Antibody substitutions against a Nocardioides immunity protein

This site on a contact-dependent growth inhibition system immunity protein from Nocardioides mixes acidic side chains with aromatic and aliphatic ones across helices and loops. An antibody Fv must cover the nonpolar surfaces while accommodating carboxylates that are costly to strip of water.

Target sequence: MPTLSEFVAGFLHQDWPDDFATVDDVAREYLALEPHKASTLARDVRTLLDGDHSEDDLRRILEGLGSQYWPPGDGITHREYLQGLLRIAETGGPASRE

Starting Fv: VH: QVQLVESGPGLVQPSQSLSITCTVSGFSLTDYAVHWVRQSPGKGLEWLGVIFGNGDTWYNAAFISRLSITKDNSKSQVFFKMNSLQPNDTAVYYCDRGNRGKSGMDYWGQGTLVTVSA VL: DVLMTQSPLSLPVSLGDQASISCRSSQTVQRGFGINYLEWYLQKPGQSPKLLIYKASNRAYGVPDRFSGSGSGTDFTLKISRVEAEDLGVYYCFQTYQPPFTFGGGTKLEIK

Computed backbone of the complex, before any changes:
């Protein structure tokens, strides 16, 4: 899952709350800057969503990829976060405004 | 215009089940989590559980053996069921909207008082 | 479970005073990005609680700027710079760091 790891460990950086209103806006900016990564990001996210993973499994996998984001603090599950990220990667690229 | 309204039985006999319906308006249940909180003189505010937009549920471990939260997205209704009520379950029960993309229970129902007779 | 401890239990004030309410957690409620998963609610008599502050320091919509939240990790403070009659009631802190999510015991802001 190289593209997902690059996003959650690198681009979703320590200071993102200063620059973005929502975590979804960070994903939109990532793909605006690197539109060619949309398909590999979608593939990586879909691989997790298609797996037989519990919520706690998804938390541990994302943390292992380097994510520090806590989706329940924003009223969503780790699965809902990934589902949102998939939608952004498939439909919300740089030519789309949501 | 966001609104949550609890509808419950008022009075429950010991060992019976409690059912409360939370009817929501002004938002979609597929987009927002709904939390359940109760308030009693002895224990103050207690978080009971949550149903997320995707239907996943989390329960307070103290209640998980007797609590079920479900919903019908098309009817804009959330259903709270708690079994085996005892007098110390007497409380005001609230349903609350969790704010998507920001934290906080930003809208609360008016609450419904449930009294379990002694 | 994360235990949330508020002090004082009762805070008598005169209108126009500054008020300060403390909330302490039994463990950190800070996660990545420096975000503290700590909220403040006000419950006025006969009403449901209302959200005042989320993520320790952000005012919810419509909350006057005389309310400010501060703190980090395990120690948090809600300040009211000039108490008005509409501010009277019980204040609760609440953590969303880990389930079960838990409230503090409350601090009653009341007239001397």
């Amino acid at each position: 899952m190289p593209t997902l790891s690059e996003f959650v460990a690198g681009f979703l950086h320590q200071d993102w709350p200063d620059d973005f209103a929502t975590v979804d806006d960070v994903a939109r900016e990532y793909l605006a800057l690197e539109p060619h990564k949309a398909s590999t990001l979608a593939r990586d996210v879909r691989t997790l969503l298609d797996g037989d993973h519990s919520e706690d499994d998804l938390r541990r996998i994302l943390e292992g990829l380097g994510s520090q984001y806590w989706p329940p603090g924003d009223g969503i599950t780790h699965r809902e976060y990934l589902q949102g990220l998939l939608r952004i990667a498939e439909t919300g690229g740089p030519a789309s405004r949501e | 215009q966001v609104q949550l309204v609890e509808s419950g039985p008022g009075l429950v006999q010991p060992s019976q089940s409690l059912s409360i319906t939370c009817t929501v308006s002004g938002f979609s249940l597929t987009d927002y989590a709904v939390h359940w909180v109760r308030q009693s003189p002895g224990k103050g505010l207690e978080w009971l559980g949550v149903i997320f937009g995707n239907g996943d549920t989390w329960y307070n471990a103290a209640f998980i053996s007797r609590l079920s939260i479900t919903k019908d997205n098309s009817k804009s209704q959330v259903f709270f069921k708690m079994n085996s009520l005892q007098p110390n379950d007497t409380a005001v029960y609230y349903c609350d909207r969790g704010n998507r993309g920001k934290s906080g229970m930003d809208y609360w129902g008016q609450g419904t008082l449930v009294t379990v007779s002694a | 479970d994360v235990l949330m401890t508020q002090s004082p239990l009762s805070l008598p004030v005169s209108l126009g005073d500054q008020a300060s309410i403390s909330c302490r957690s039994s463990q950190t409620v800070q996660r990545g990005f420096g975000i503290n998963y700590l909220e403040w609610y006000l419950q006025k008599p006969g009403q449901s609680p209302k959200l005042l502050i989320y993520k320790a320091s952000n005012r919810a919509y419509g909350v006057p700027d005389r309310f400010s939240g501060s703190g980090s990790g395990t120690d948090f403070t809600l300040k009211i710079s000039r108490v008005e009659a509409e501010d009277l009631g019980v204040y609760y802190c609440f953590q969303t760091y880990q389930p079960p999510f838990t409230f503090g015991g409350g601090t009653k802001l009341e007239i001397k």

Numbering runs sequentially along each chain rather than following an antibody scheme. All structures and outcomes here come from computation, not measurement. Each trial modifies the working design, the best so far.

Trial 1. Q: What follows from changing heavy-chain Ser103 to Thr and light-chain Gly32 to Asn? A: Predicted affinity falls sharply, and no reliable pose emerges. Ser103 only grazes target Gly73 and Asp74, and Gly32 grazes target Gln68. Larger residues may crowd these loops, but such faint contacts explain little.

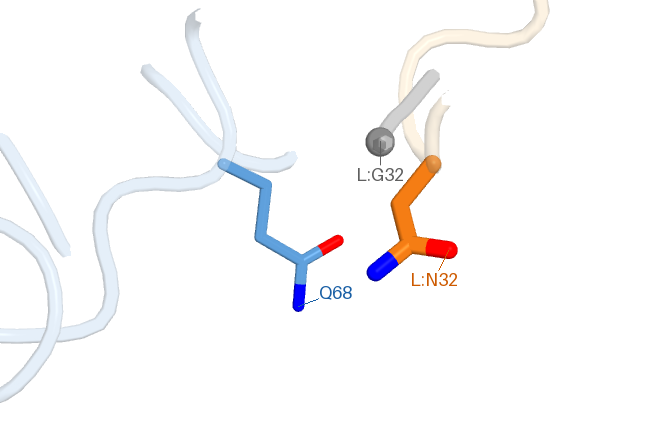
Light-chain Gly32 to Asn near target Gln68, with old side chains gray, new ones orange and target residues blue. Each close-up shows one of several predicted models, with close polar atoms joined by dashes; the text follows the consensus of the predictions, so the two can differ.

Trial 2. Q: How do heavy-chain Asn54 to Asp and Trp58 to Tyr fare? A: Computed binding goes up, and both are kept. In CDR-H2, Asp54 adds a hydrogen bond to target Thr77 and retains the backbone bond to target Glu80, despite their like charges. Tyr58 preserves packing against target Glu55 and Pro72 and adds a hydrogen bond to Glu55. Either could be responsible.

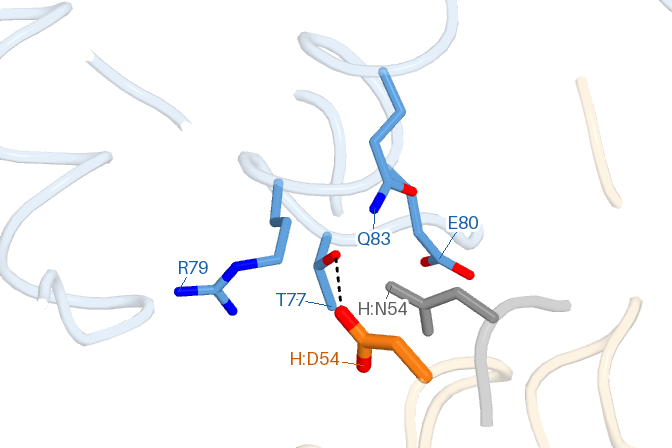
Heavy-chain Asn54 to Asp near target Thr77 and Glu80.

Trial 3. Q: What about heavy-chain Tyr58 to Trp, Asn99 to Asp and Arg100 to Phe? A: The variant ranks far worse and cannot be placed confidently. Tyr58's hydroxyl goes, as does the arginine lying against target Ile76. Since the start tolerates Trp58, making CDR-H3 more negative near target Asp74 is a plausible culprit.

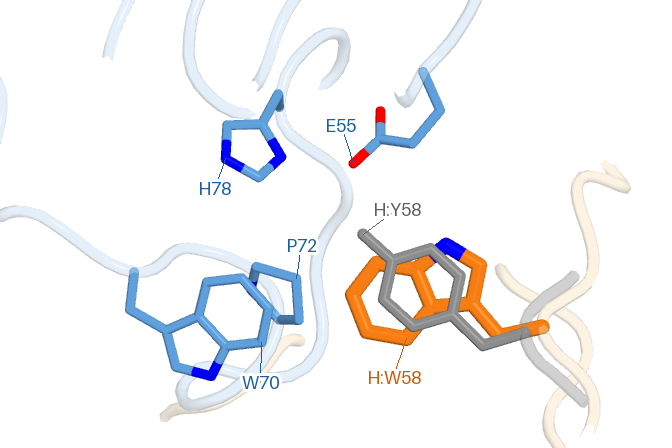
Heavy-chain Tyr58 to Trp, laid onto the earlier pose near target Glu55 and Pro72.

Trial 4. Q: How does the design respond to heavy-chain Tyr58 to Phe and Gly101 to Leu? A: It is expected to be a much weaker binder, with an uncertain pose. Phenylalanine cannot hydrogen-bond to target Glu55, and branched leucine might disturb position 101's backbone bond to target Asp74.

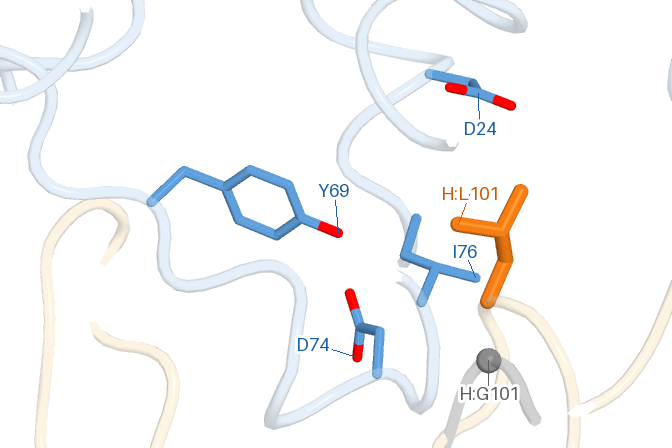
Heavy-chain Gly101 to Leu near target Asp24, Asp74 and Ile76.

Trial 5. Q: What comes of heavy-chain Asp54 to Asn and Tyr58 to Lys? A: Predicted affinity falls. Asn54 keeps the hydrogen bonds to target Thr77 and Glu80. Lys58 forms a salt bridge with target Asp56 but gives up tyrosine's contacts with target Glu55 and Pro72, perhaps a poor exchange.

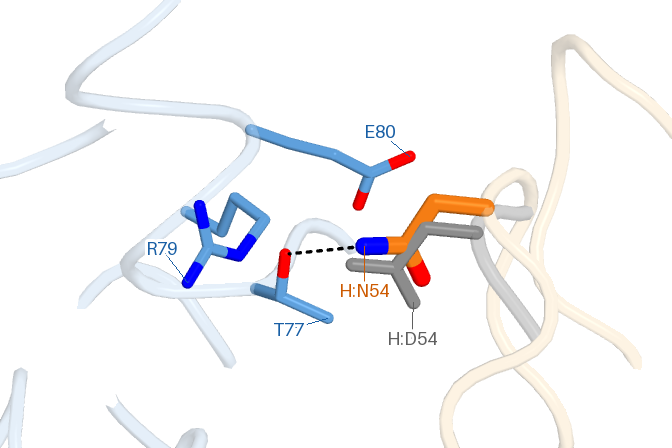
Heavy-chain Asp54 to Asn near target Thr77 and Glu80.

Trial 6. Q: Suppose heavy-chain Asp54 changes to Arg, light-chain Arg31 to Asp and light-chain Phe33 to Gly? A: Computed binding drops steeply, leaving no trustworthy pose. In CDR-L1, glycine cannot replace Phe33's packing against target Leu12, Trp16 and Tyr69. The charge reversals may also disrupt contacts with target Thr77 and Trp70.

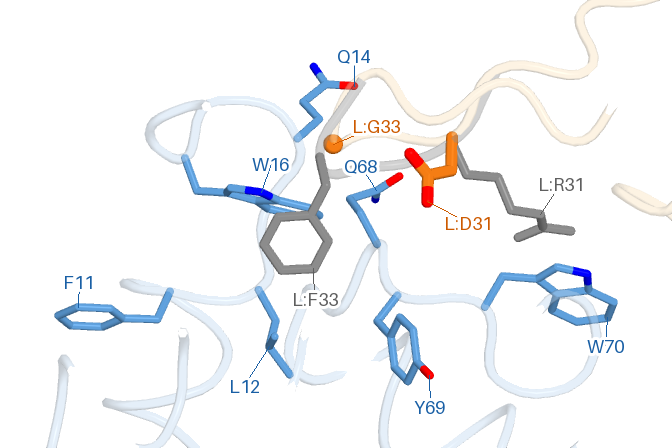
Light-chain Phe33 to Gly and Arg31 to Asp, laid onto the earlier pose near target Leu12, Trp16 and Trp70.

Trial 7. Q: Where do heavy-chain Asp56 to Glu, Asn99 to Gln and Ser103 to Gly lead? A: The result ranks better and becomes the working design. Asp56 sits close to the like charge of target Glu55, whereas the longer Glu56 packs against Glu55 and target Thr77, possibly easing repulsion. Gln99 and Gly103 only brush the target's Asp74 loop, though they may contribute.

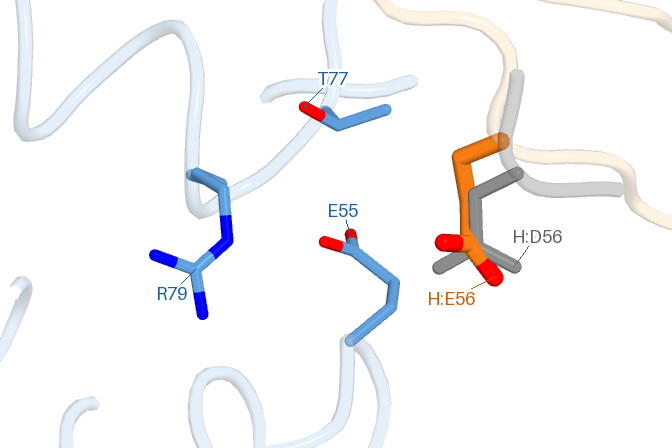
Heavy-chain Asp56 to Glu near target Glu55 and Thr77.

Trial 8. Q: What happens with heavy-chain Phe52 to Val and light-chain Gly32 to Ser? A: The design ranks far worse, without a dependable pose. Valine is probably too short to cover target Pro72, Gly75, Ile76 and Thr77 as Phe52 does. Serine might also alter Gly32's backbone bond to target Gln68.

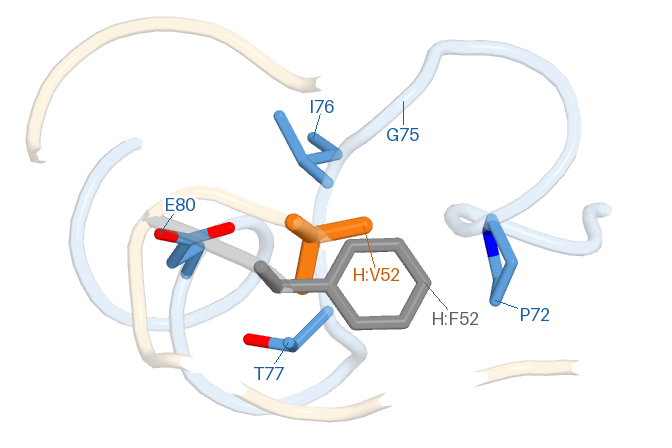
Heavy-chain Phe52 to Val near target Pro72, Gly75, Ile76 and Thr77.

Trial 9. Q: How do heavy-chain Gly101 to Arg and light-chain Phe33 to Ile compare? A: Predicted affinity rises, and both carry forward. Arg101 keeps the backbone bond to target Asp74, adding a salt bridge to target Asp24 and packing against target Ile76. Ile33 retains target Leu12, Trp16 and Tyr69 and reaches Gln68. Heavy-chain Lys102 also gains a backbone bond to Asp74.

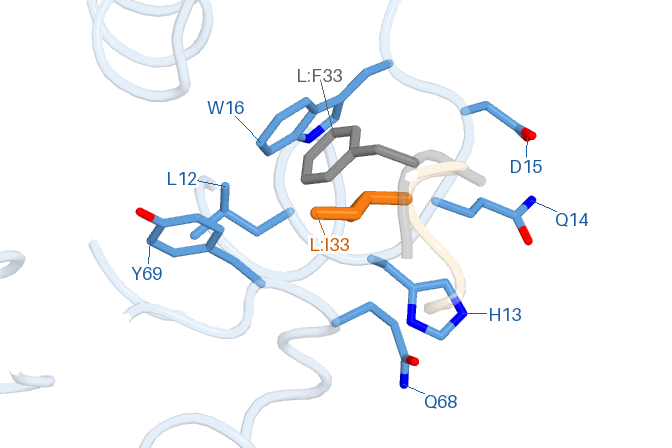
Light-chain Phe33 to Ile near target Leu12, Trp16, Gln68 and Tyr69.

Trial 10. Q: What is the effect of heavy-chain Asp54 to Asn and Arg101 to Gly? A: A weaker binder is expected. Asn54 retains its hydrogen bonds, but Gly101 loses target Asp24 and Ile76, and light-chain Ile33 leaves target Leu12 and Gln68. Neither reversal is isolated.

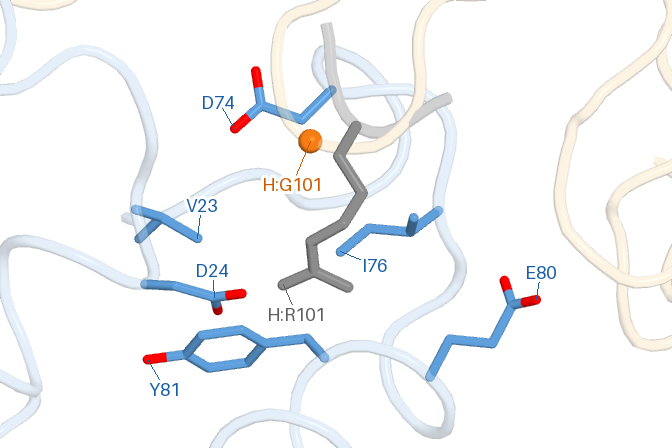
Heavy-chain Arg101 to Gly near target Asp24, Asp74 and Ile76.

Trial 11. Q: What results from heavy-chain Phe52 to Leu and light-chain Gly32 to Tyr? A: Computed binding goes far down. Leu52 loses target Ile76, and nearby heavy-chain Asp54 loses its bonds to target Thr77 and Glu80. Tyr32 trades a backbone bond to target Gln68 for packing against that residue and target His13. Both loops seem sensitive to shape.

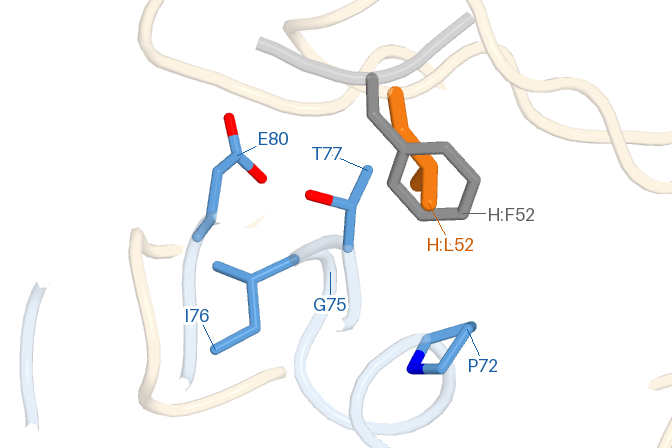
Heavy-chain Phe52 to Leu near target Pro72, Ile76 and Thr77.

Trial 12. Q: What if heavy-chain Tyr58 changes to His and Arg101 to His? A: Predicted affinity falls heavily. His58 scarcely reaches target Glu55 and loses target Trp70 and Pro72. His101 keeps only the backbone bond to target Asp74. Short and mostly neutral, histidine apparently reproduces neither side chain's role.

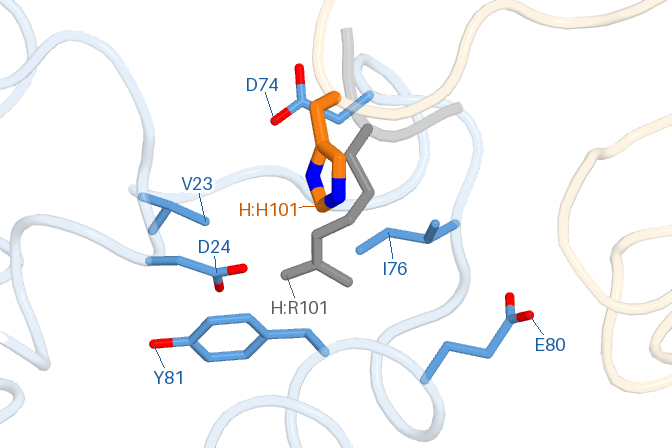
Heavy-chain Arg101 to His near target Asp24, Asp74 and Ile76.

Trial 13. Q: How do light-chain Arg31 to Leu, Thr96 to Tyr and Gln98 to Met perform? A: Together they rank much worse. Leu31 leaves target Trp70 for Gln68 and Tyr69. In CDR-L3, Tyr96 meets target Gly73 but loses the backbone bond to Trp70, which Met98, like Gln98, merely skims. Heavy-chain Asp54 also loses target Thr77, suggesting a shifted interface.

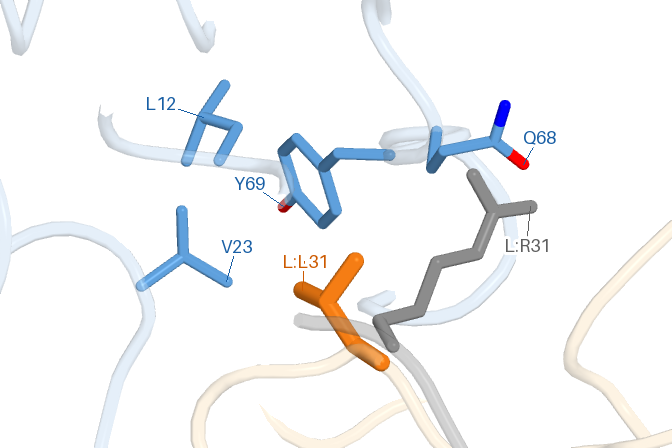
Light-chain Arg31 to Leu near target Gln68 and Tyr69, with the old binder laid onto the new pose.

Trial 14. Q: What follows from heavy-chain Arg101 to Gly with light-chain Gly32 to Ser? A: Computed binding is about level, so the working design stays. The salt bridge to target Asp24 disappears, while Ser32 hydrogen-bonds to target Trp16 and the Gln68 backbone, possibly compensating. This tolerance for serine points toward Val52 as the problem in trial 8.

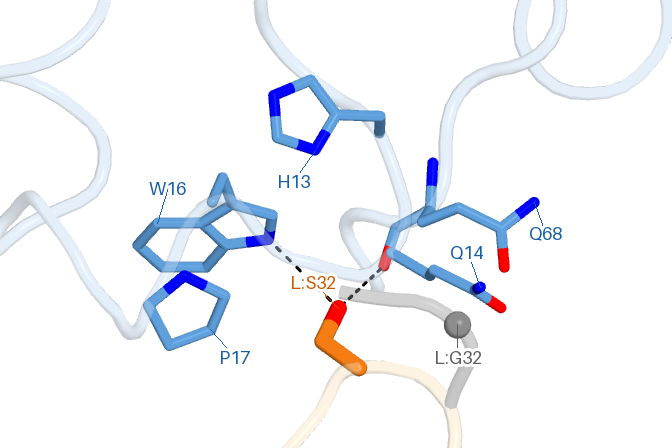
Light-chain Gly32 to Ser near target Trp16, Pro17 and Gln68.

Trial 15. Q: What about heavy-chain Glu56 to Asp, heavy-chain Tyr58 to Arg and light-chain Tyr37 to Met? A: A far weaker binder is predicted. Asp56 again brings like charge near target Glu55. Arg58 keeps target Trp70 but loses Glu55 and Pro72, forming no salt bridge. Met37 retains target Gly73 but loses Trp70. These losses may compound.

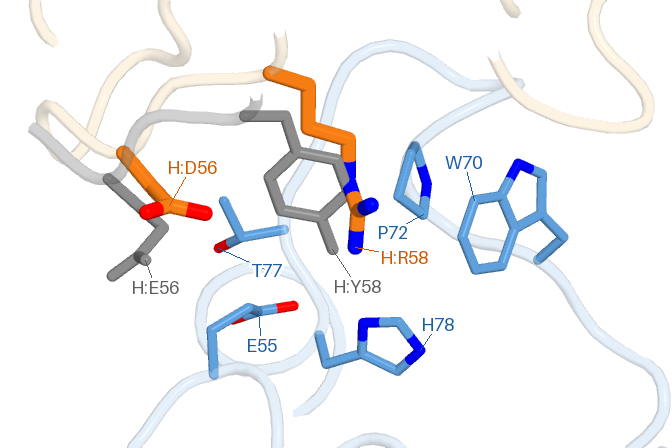
Heavy-chain Tyr58 to Arg and Glu56 to Asp near target Glu55, Trp70 and Pro72.

Trial 16. Q: How does heavy-chain Tyr58 to Gln fare with light-chain Ile35 to Glu? A: The pair ranks far worse, and its pose is unresolved. Glutamine lacks the ring that meets target Trp70 and Pro72, while glutamate puts charge where Ile35 rests against target Trp16. Both plausibly sacrifice nonpolar packing.

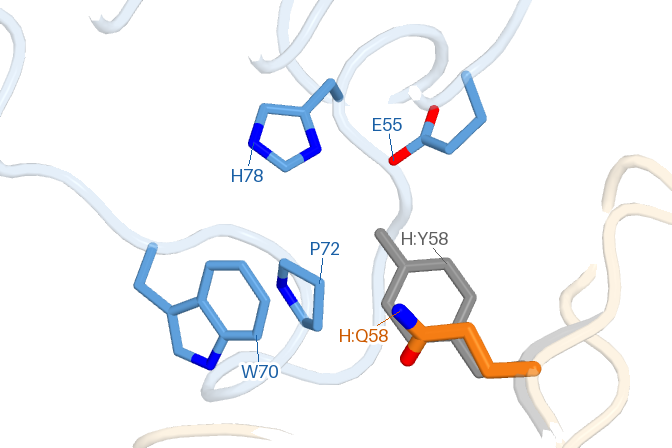
Heavy-chain Tyr58 to Gln, laid onto the earlier pose near target Glu55, Trp70 and Pro72.

The best design comes from trial 9 and ranks far better than the start, with a confidently predicted interface. It carries heavy-chain Asp54, Glu56, Tyr58, Gln99, Arg101 and Gly103, plus light-chain Ile33.

Final Fv: VH: QVQLVESGPGLVQPSQSLSITCTVSGFSLTDYAVHWVRQSPGKGLEWLGVIFGDGETYYNAAFISRLSITKDNSKSQVFFKMNSLQPNDTAVYYCDRGQRRKGGMDYWGQGTLVTVSA VL: DVLMTQSPLSLPVSLGDQASISCRSSQTVQRGIGINYLEWYLQKPGQSPKLLIYKASNRAYGVPDRFSGSGSGTDFTLKISRVEAEDLGVYYCFQTYQPPFTFGGGTKLEIK

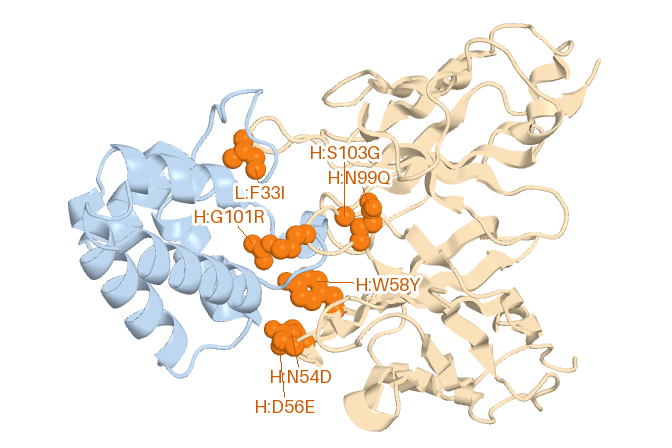
The final complex, with the target pale blue, the binder pale orange and side chains differing from the start as orange spheres.

Although the substitutions are tested only in groups, the predictions favor heavy-chain Phe52 over the target's Pro72–Thr77 stretch, and heavy-chain Tyr58, combining ring packing with a hydrogen bond to target Glu55. Heavy-chain Asp54 and Glu56 suit target Thr77 despite neighboring acids. Target Asp74 takes CDR-H3 backbone bonds and a salt bridge from light-chain Lys55; heavy-chain Arg101's bridge to target Asp24 appears useful but replaceable.

On the light chain, they favor nonpolar residues at 33 and 35 against target Trp16, glycine or serine at 32, and Arg31, Tyr37 and the CDR-L3 backbone around target Trp70. They argue against shrinking heavy-chain Phe52, replacing heavy-chain Tyr58, stripping or charging the light-chain nonpolar patch, and adding positive charge at the expense of packing simply because the site is acidic.